# Fitting a minibinder to dihydrolipoyl dehydrogenase

This site on dihydrolipoyl dehydrogenase from Gammaproteobacteria mixes hydrophobic side chains, charged groups and exposed backbone. A binder has to displace water from all three and compensate each polar group for the partners it loses.

The target sequence is: MSTEIKTQVVVLGAGPAGYSAAFRCADLGLETVIVERYSTLGGVCLNVGCIPSKALLHVAKVIEEAKALAEHGIVFGEPKTDIDKIRTWKEKVITQLTGGLAGMAKGRKVKVVNGLGKFTGANTLEVEGENGKTVINFDNAIIAAGSRPIQLPFIPHEDPRVWDSTDALELKSVPKRMLVMGGGIIGLEMGTVYHALGSEIDVVEMFDQVIPAADKDVVKVFTKRISKKFNLMLETKVTAVEAKEDGIYVSMEGKKAPAEAQRYDAVLVAIGRVPNGKKPRCR

The 90-residue starting minibinder is: GRIKVTVHSDIVYDDDDDDDDRLLLKIDMIPAALEALAIDRLVEYVAKSGGPWIIGVEEEVRITSVDDDDDDDRRRIRVSPTVTLYLESS

Co-folded model of the target and the binder:
């Protein structure tokens, strides 16, 4: 079953850029439709990105600050953590923020279409949702679709112990030993969260520093602090990943590489993202 | 056409505290704010010029140290997102 919509503007993606653009178009008097993959507005940032990361990093900070007080004579025992309650609290934060966005969309008469959007013509966007296909005919488009994680052919991405950042933010479990592939911002954020929750963290980074987009002077102090929490393997790359019954076995090459394959309970692939979909061209 | 916008945003923080997690989050969020602002400006411009138009957005980030007085208690970094706006009109 398919539905057809005609609009002046279609916005692909409902992250901060997307919903800001849609609300602005509506405020300027343009008939506007926004397409969001998630069941709620907010896109990657609110649902599976920086806002959930902020909530979980707050938890990590509290745990780390409590431990640091031992140097000043205040010793706490090991925290008891209830991962289900942490997840529920995180989801409540997301729901409160996404509910506000839904209200703003209704007030501005911005139509929300849920599903995966693909341009099929110069003025046509098709959205595959849970309840079928929607065809959107538009005069103008804004492409703020965000990205998806990079996948590598030799990695068994279908194994549930091989995570992208979305999987990591779901907090299904706290692995005893976790590998983070990629020392960029996202990898370090998730490493920090899971380390505070009790995981032993290894980070493998192909470049000679974490956060390769940053100058070495910026990362120097940061690296010193991270090295106290994580086993950093710089100038090291993953050459093989094998999912076995008892864990994920990872082979590495490089300056800090272990001689033998290492077993992890979970592997986070945080090596970068690719844009979602192509930008259409009018001719 | 193509328009590139780069913004410089300085963050000052103390090396010796727990702000590392907040610093990561600030670095992560500043580019999103620039992207939203750039799109907002472009939408207003193109709405006045008529259509059809198609806007695409791409982003990359540079993080640099700002050379300051070198007291190790405080650091200044510059987060410099560059947003590339692709505007195609027919």

All structures and binding outcomes here come from computation, and none has been measured. Each trial makes one or more swaps in the incumbent, the best binder so far, and is compared with it.

## The binder's first helix and its strands

What follows from D28->N and S90->R? Predicted binding is reduced. Binder D28 lies against target I185, near the like-charged E189, while binder S90 only grazes target R283. Removing a repulsion looks attractive, but the variant cannot be placed reliably, so its contacts offer no explanation.

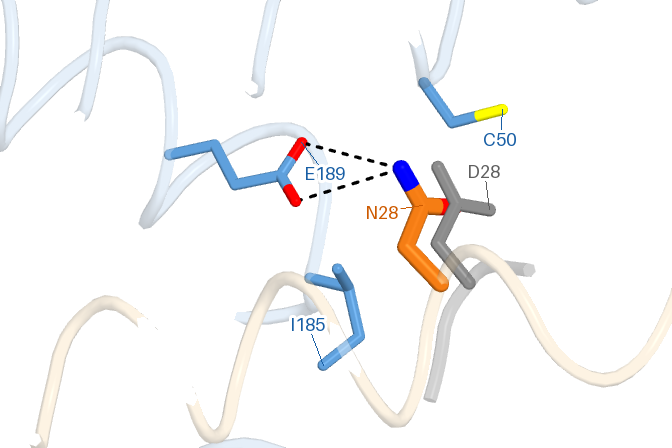
D28->N is shown near target C50, I185 and E189, with the old side chain gray, the new one orange and target residues blue. Each close-up shows one of several predicted models, with close polar atoms joined by dashes; the text counts only contacts that most of the models share.

How does the binder fare with L25->R, W53->M and E88->L? Predicted affinity falls. In the incumbent, L25 rests on target C50 and K54, W53 covers target V9, N140 and I142, and E88 brushes target P280. The new pose is uncertain. Arginine beside a lysine and the missing aromatic ring are both plausible costs.

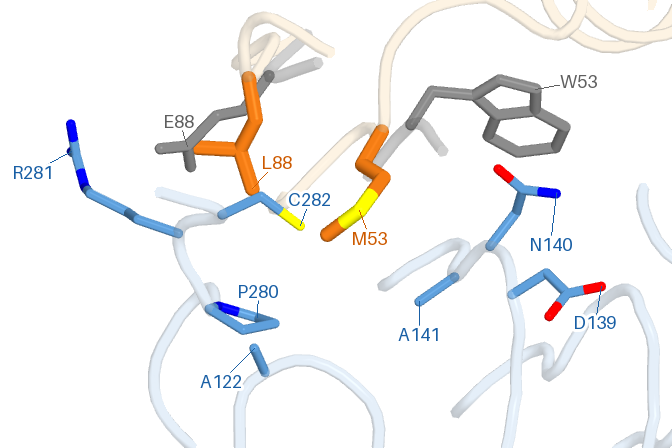
W53->M and E88->L are laid onto the earlier pose, near target N140, A141 and P280.

What do D16->S and E35->R do together? They reduce predicted binding. Binder D16 hardly reaches target R225, whereas binder E35 sits against target A17. A long arginine may fit poorly there, but no dependable pose emerges to separate the swaps.

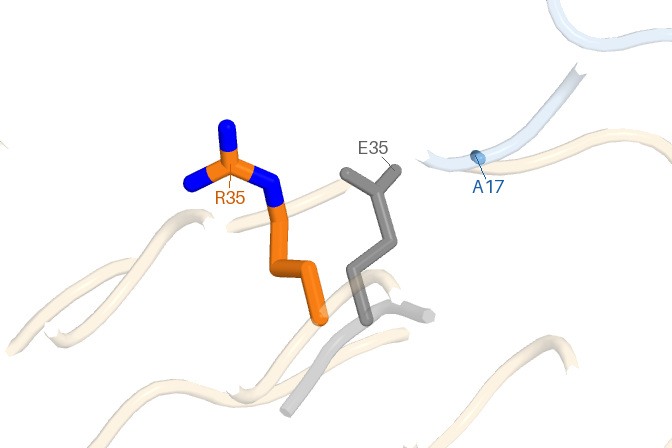
E35->R is shown beside target A17.

What happens with L24->M, I63->K and R75->G? Predicted affinity falls sharply. Binder L24 normally nestles among target I185, L188, E189 and F222. Binder I63 pairs its backbone with target A213 and D215 and touches A214 and V218, while binder R75 leans on target V221. The variant has no clear placement. Burying lysine may be costly, though any of these swaps could contribute.

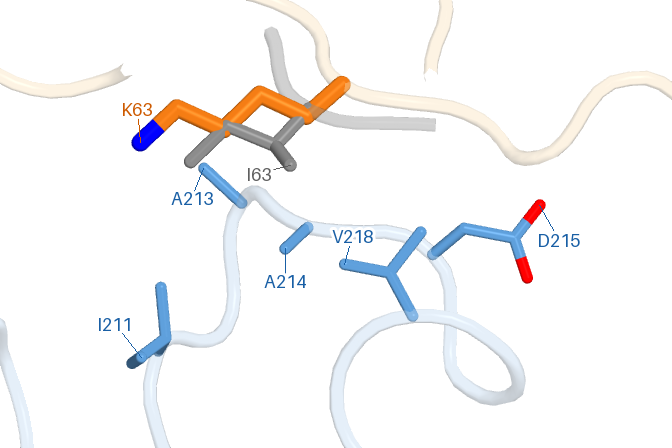
I63->K is shown among target I211, A213, A214, D215 and V218.

What does W53->L do alone? Predicted binding is greatly reduced. The tryptophan contacts target V9, N140 and I142 and hydrogen-bonds to N140 and A141. With leucine, no reliable pose is found, which suggests that hydrophobicity alone cannot replace the broad ring and its polar NH.

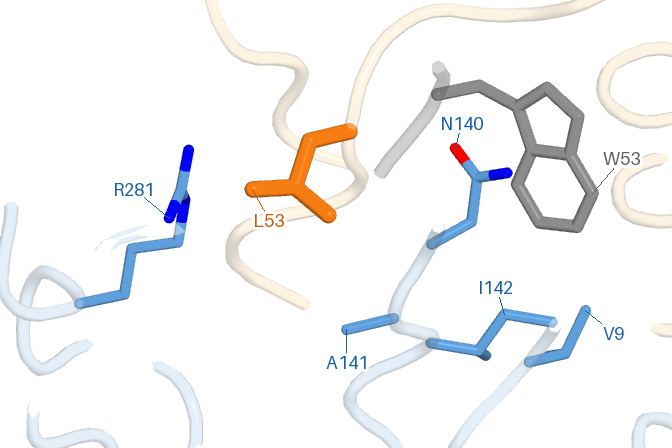
W53->L is shown with target V9, N140, A141 and I142.

How does the helix respond to V43->D? Predicted affinity drops steeply. Valine lies against target R24 and C25. Aspartate might seem a partner for that arginine, but the variant's placement is unresolved. Stripping water from a carboxylate probably costs more here than pairing could return.

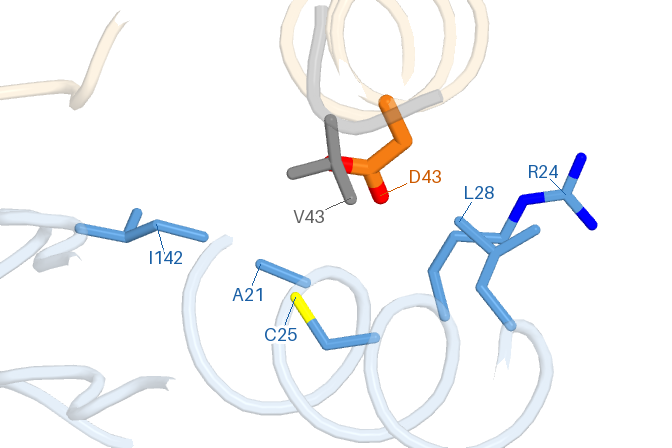
V43->D is laid onto the earlier pose, among target A21, R24, C25, L28 and I142.

What comes of D16->L with I77->K? The result is a large fall in predicted affinity. Binder D16 is peripheral, while binder I77 meets target V218. A charge against that valine is the likelier cause, although there is no trustworthy pose to confirm it.

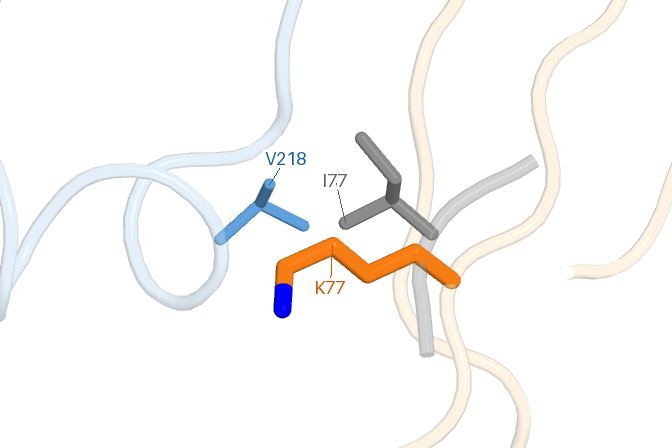
I77->K is shown next to target V218.

## The start of the helix and the strand pairings

What is the effect of D21->I? Predicted binding is improved, and this variant becomes the incumbent. The aspartate touches target L57 but sits near the negative E64. Isoleucine keeps that leucine contact and adds target A60, K61 and T192. Less repulsion and fuller packing probably outweigh the losses nearby, which include the salt bridge from binder D20 to target R225.

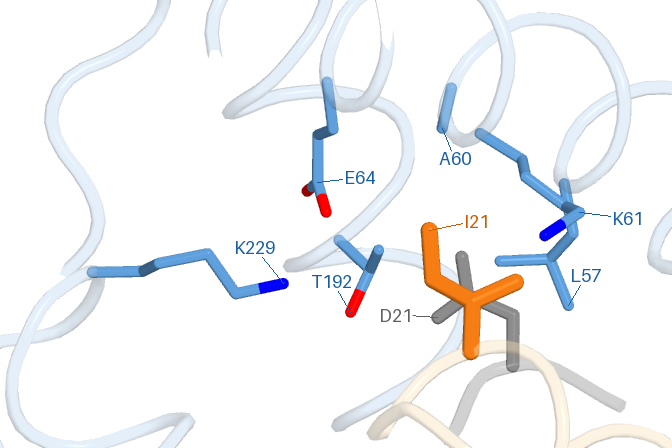
D21->I is shown among target L57, A60, K61, E64 and T192.

Where do I39->T, I55->L and S65->R lead? Predicted binding is essentially unchanged, so the incumbent stays. Threonine keeps target A17 but loses A21. Leucine preserves the backbone bonds to target A141 and I143 and the contact with I142. Arginine retains a backbone bond to target D215 and reaches D217. Small gains and losses may cancel.

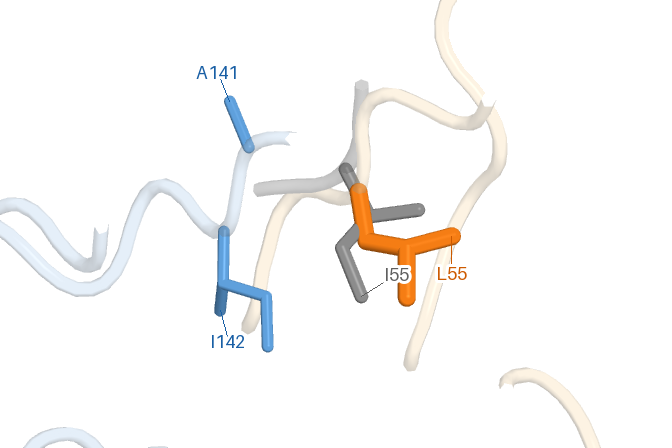
I55->L is shown beside target A141 and I142.

What about V61->L, S65->R and R75->M? Predicted affinity rises, and all three swaps are carried forward. Binder position 61 goes from no steady contact to skimming target I185 and A213. Binder R65 keeps serine's backbone bond and this time forms a salt bridge with target D217. Methionine settles on target D217, V218 and V221, where the incumbent's arginine only brushes the last. Charge pairing and added packing may both help, but neither is isolated.

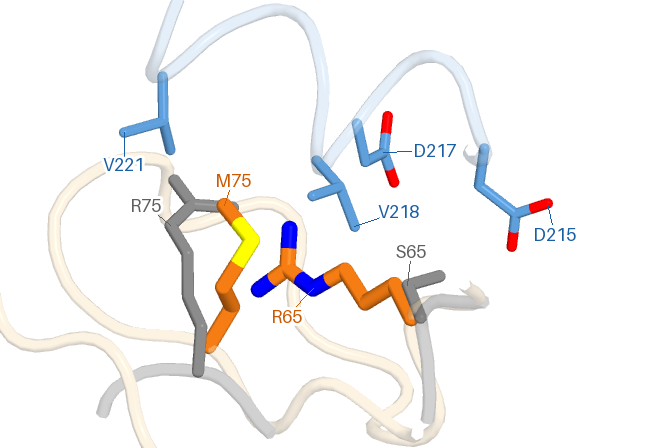
S65->R and R75->M are shown with target D215, D217, V218 and V221.

How do I55->R and Y86->F compare with that incumbent? Predicted binding is reduced. Binder I55 pairs with the backbone of target A141 and I143 and lies on I142, whereas arginine scarcely reaches I143. Binder W53 also loses its backbone bonds. Neither residue at binder position 86 makes steady contact, so disrupted strand pairing is the likely cause.

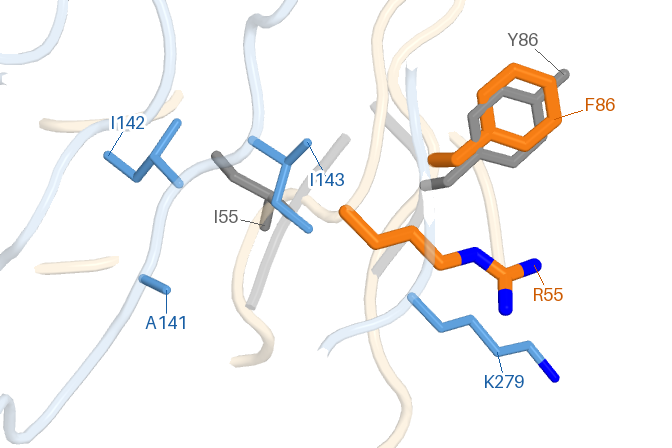
I55->R and Y86->F are shown with target A141, I142, I143 and K279.

## The helix face, acidic loop and strand edge

What results from M29->E and A47->F? Predicted affinity falls. Binder position 29 trades packing against target C50 for a salt bridge with K54. Phenylalanine reaches target V9, C25 and L30, where alanine only grazes L28 and L30. Meanwhile, binder L24 loses target I185 and L188. The new contacts may not repay the packing lost along the helix.

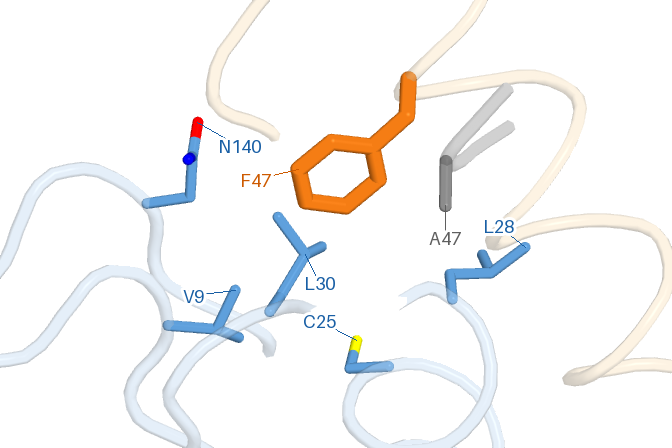
A47->F is shown among target V9, C25, L28, L30 and N140.

What happens when D15->V accompanies Y86->F? Predicted binding is strongly reduced. Valine gives up the salt bridge between binder D15 and target R225, and binder position 86 still has no lasting contact. Binder D17 picks up that arginine, but binder D19 loses its bridge to target K61. A rearranged acidic loop probably explains the fall, although neither swap is tested alone.

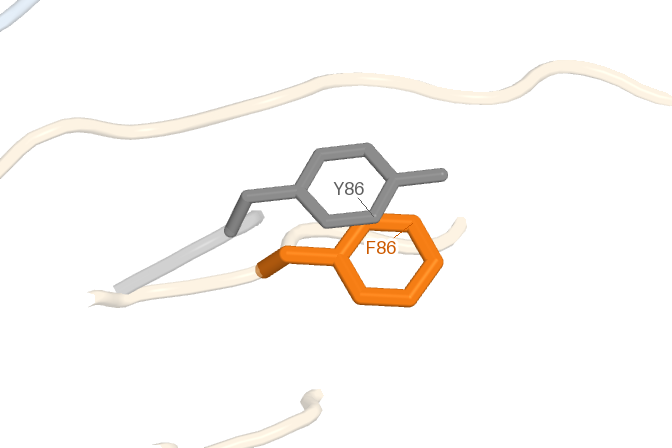
Y86->F is shown with no target residue close enough to draw.

How does W53->M fare by itself? Predicted affinity declines. Methionine touches target I143 but gives up tryptophan's packing on V9, N140, A141 and I142, along with its backbone bonds. As with leucine, the inference is that the ring helps position this strand for pairing.

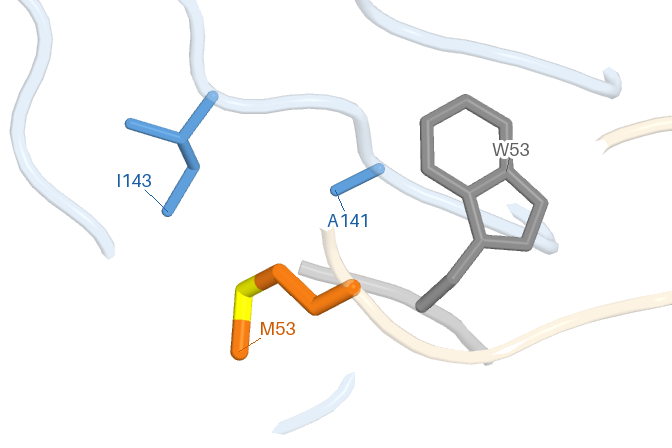
W53->M is shown near target A141 and I143, with the old binder laid onto the new pose.

What does A47->F do when paired with I63->V? Predicted binding is improved, and both swaps join the incumbent. In place of alanine's glancing contacts, phenylalanine covers target V9, C25, L30, N140 and I142, while binder W53 stops packing against target V9 and N140. Valine keeps the backbone bonds to target A213 and D215 but loses V218. The added ring plausibly helps, which would implicate M29->E in the earlier pairing, but no trial isolates it.

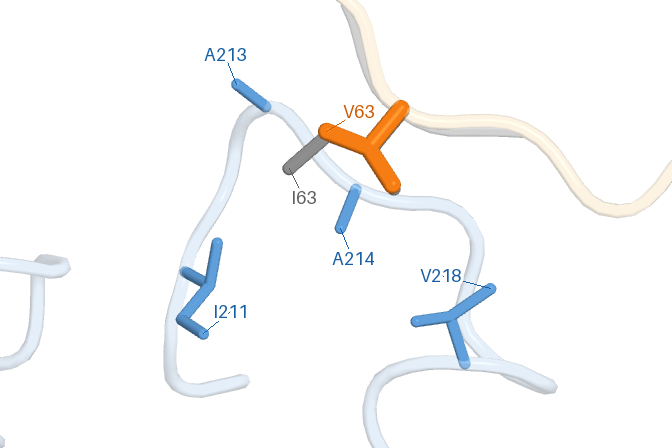
I63->V is shown with target I211, A213, A214 and V218.

What follows from L24->A? Predicted affinity falls a long way, and the incumbent stands. Leucine spans target I185, L188, E189 and F222, while alanine reaches only I185. The short side chain probably leaves a hollow that contacts gained elsewhere cannot offset.

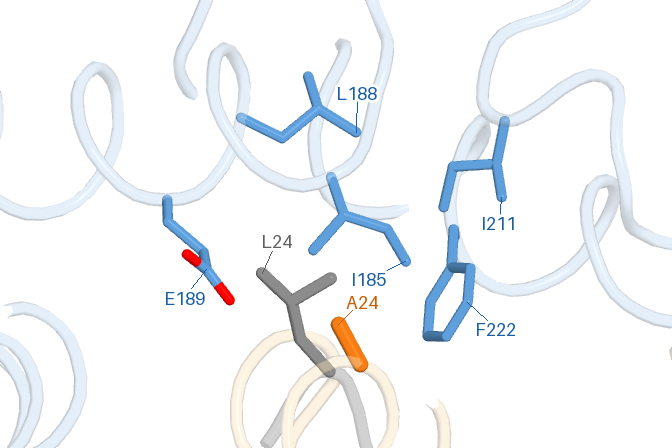
L24->A is shown among target I185, L188, E189, I211 and F222.

## The whole interface

The best design carries D21->I, A47->F, V61->L, I63->V, S65->R and R75->M, and its predicted binding is greatly improved over the start, with a confidently modelled interface.

Its sequence is: GRIKVTVHSDIVYDDDDDDDIRLLLKIDMIPAALEALAIDRLVEYVFKSGGPWIIGVEEELRVTRVDDDDDDDRMRIRVSPTVTLYLESS

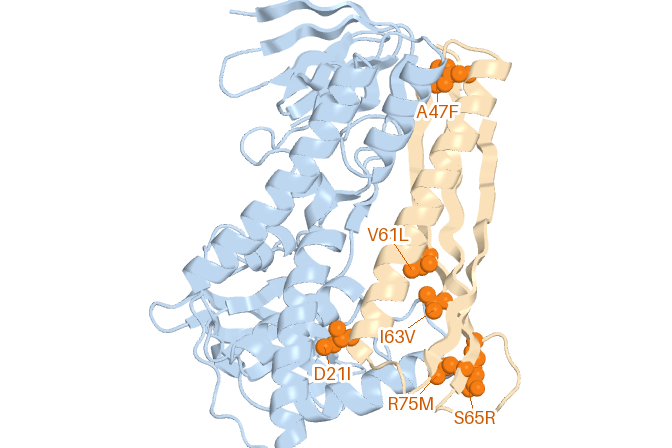
The final complex shows the target in pale blue and the binder in pale orange, with changed side chains as orange spheres.

The predictions favor a hydrophobic face on the binder's first helix: isoleucine at 21 against target L57 and A60, leucine at 24 against target L188 and F222, and valine at 43 against target A21 and R24. They also favor tryptophan at binder position 53, where the strand pairs with target A141. Single swaps support each of these choices.

Combined swaps suggest, less firmly, an aromatic ring at binder position 47 and nonpolar side chains at 55, 63, 75 and 77, with the backbone pairing of 55 and 63 intact. Charge appears useful at binder D15, facing target K224 and R225, and at binder R65, facing target D217.

The predictions disfavor charges at the hydrophobic positions, shrinking binder L24 or W53, and gaining a salt bridge at the expense of existing packing.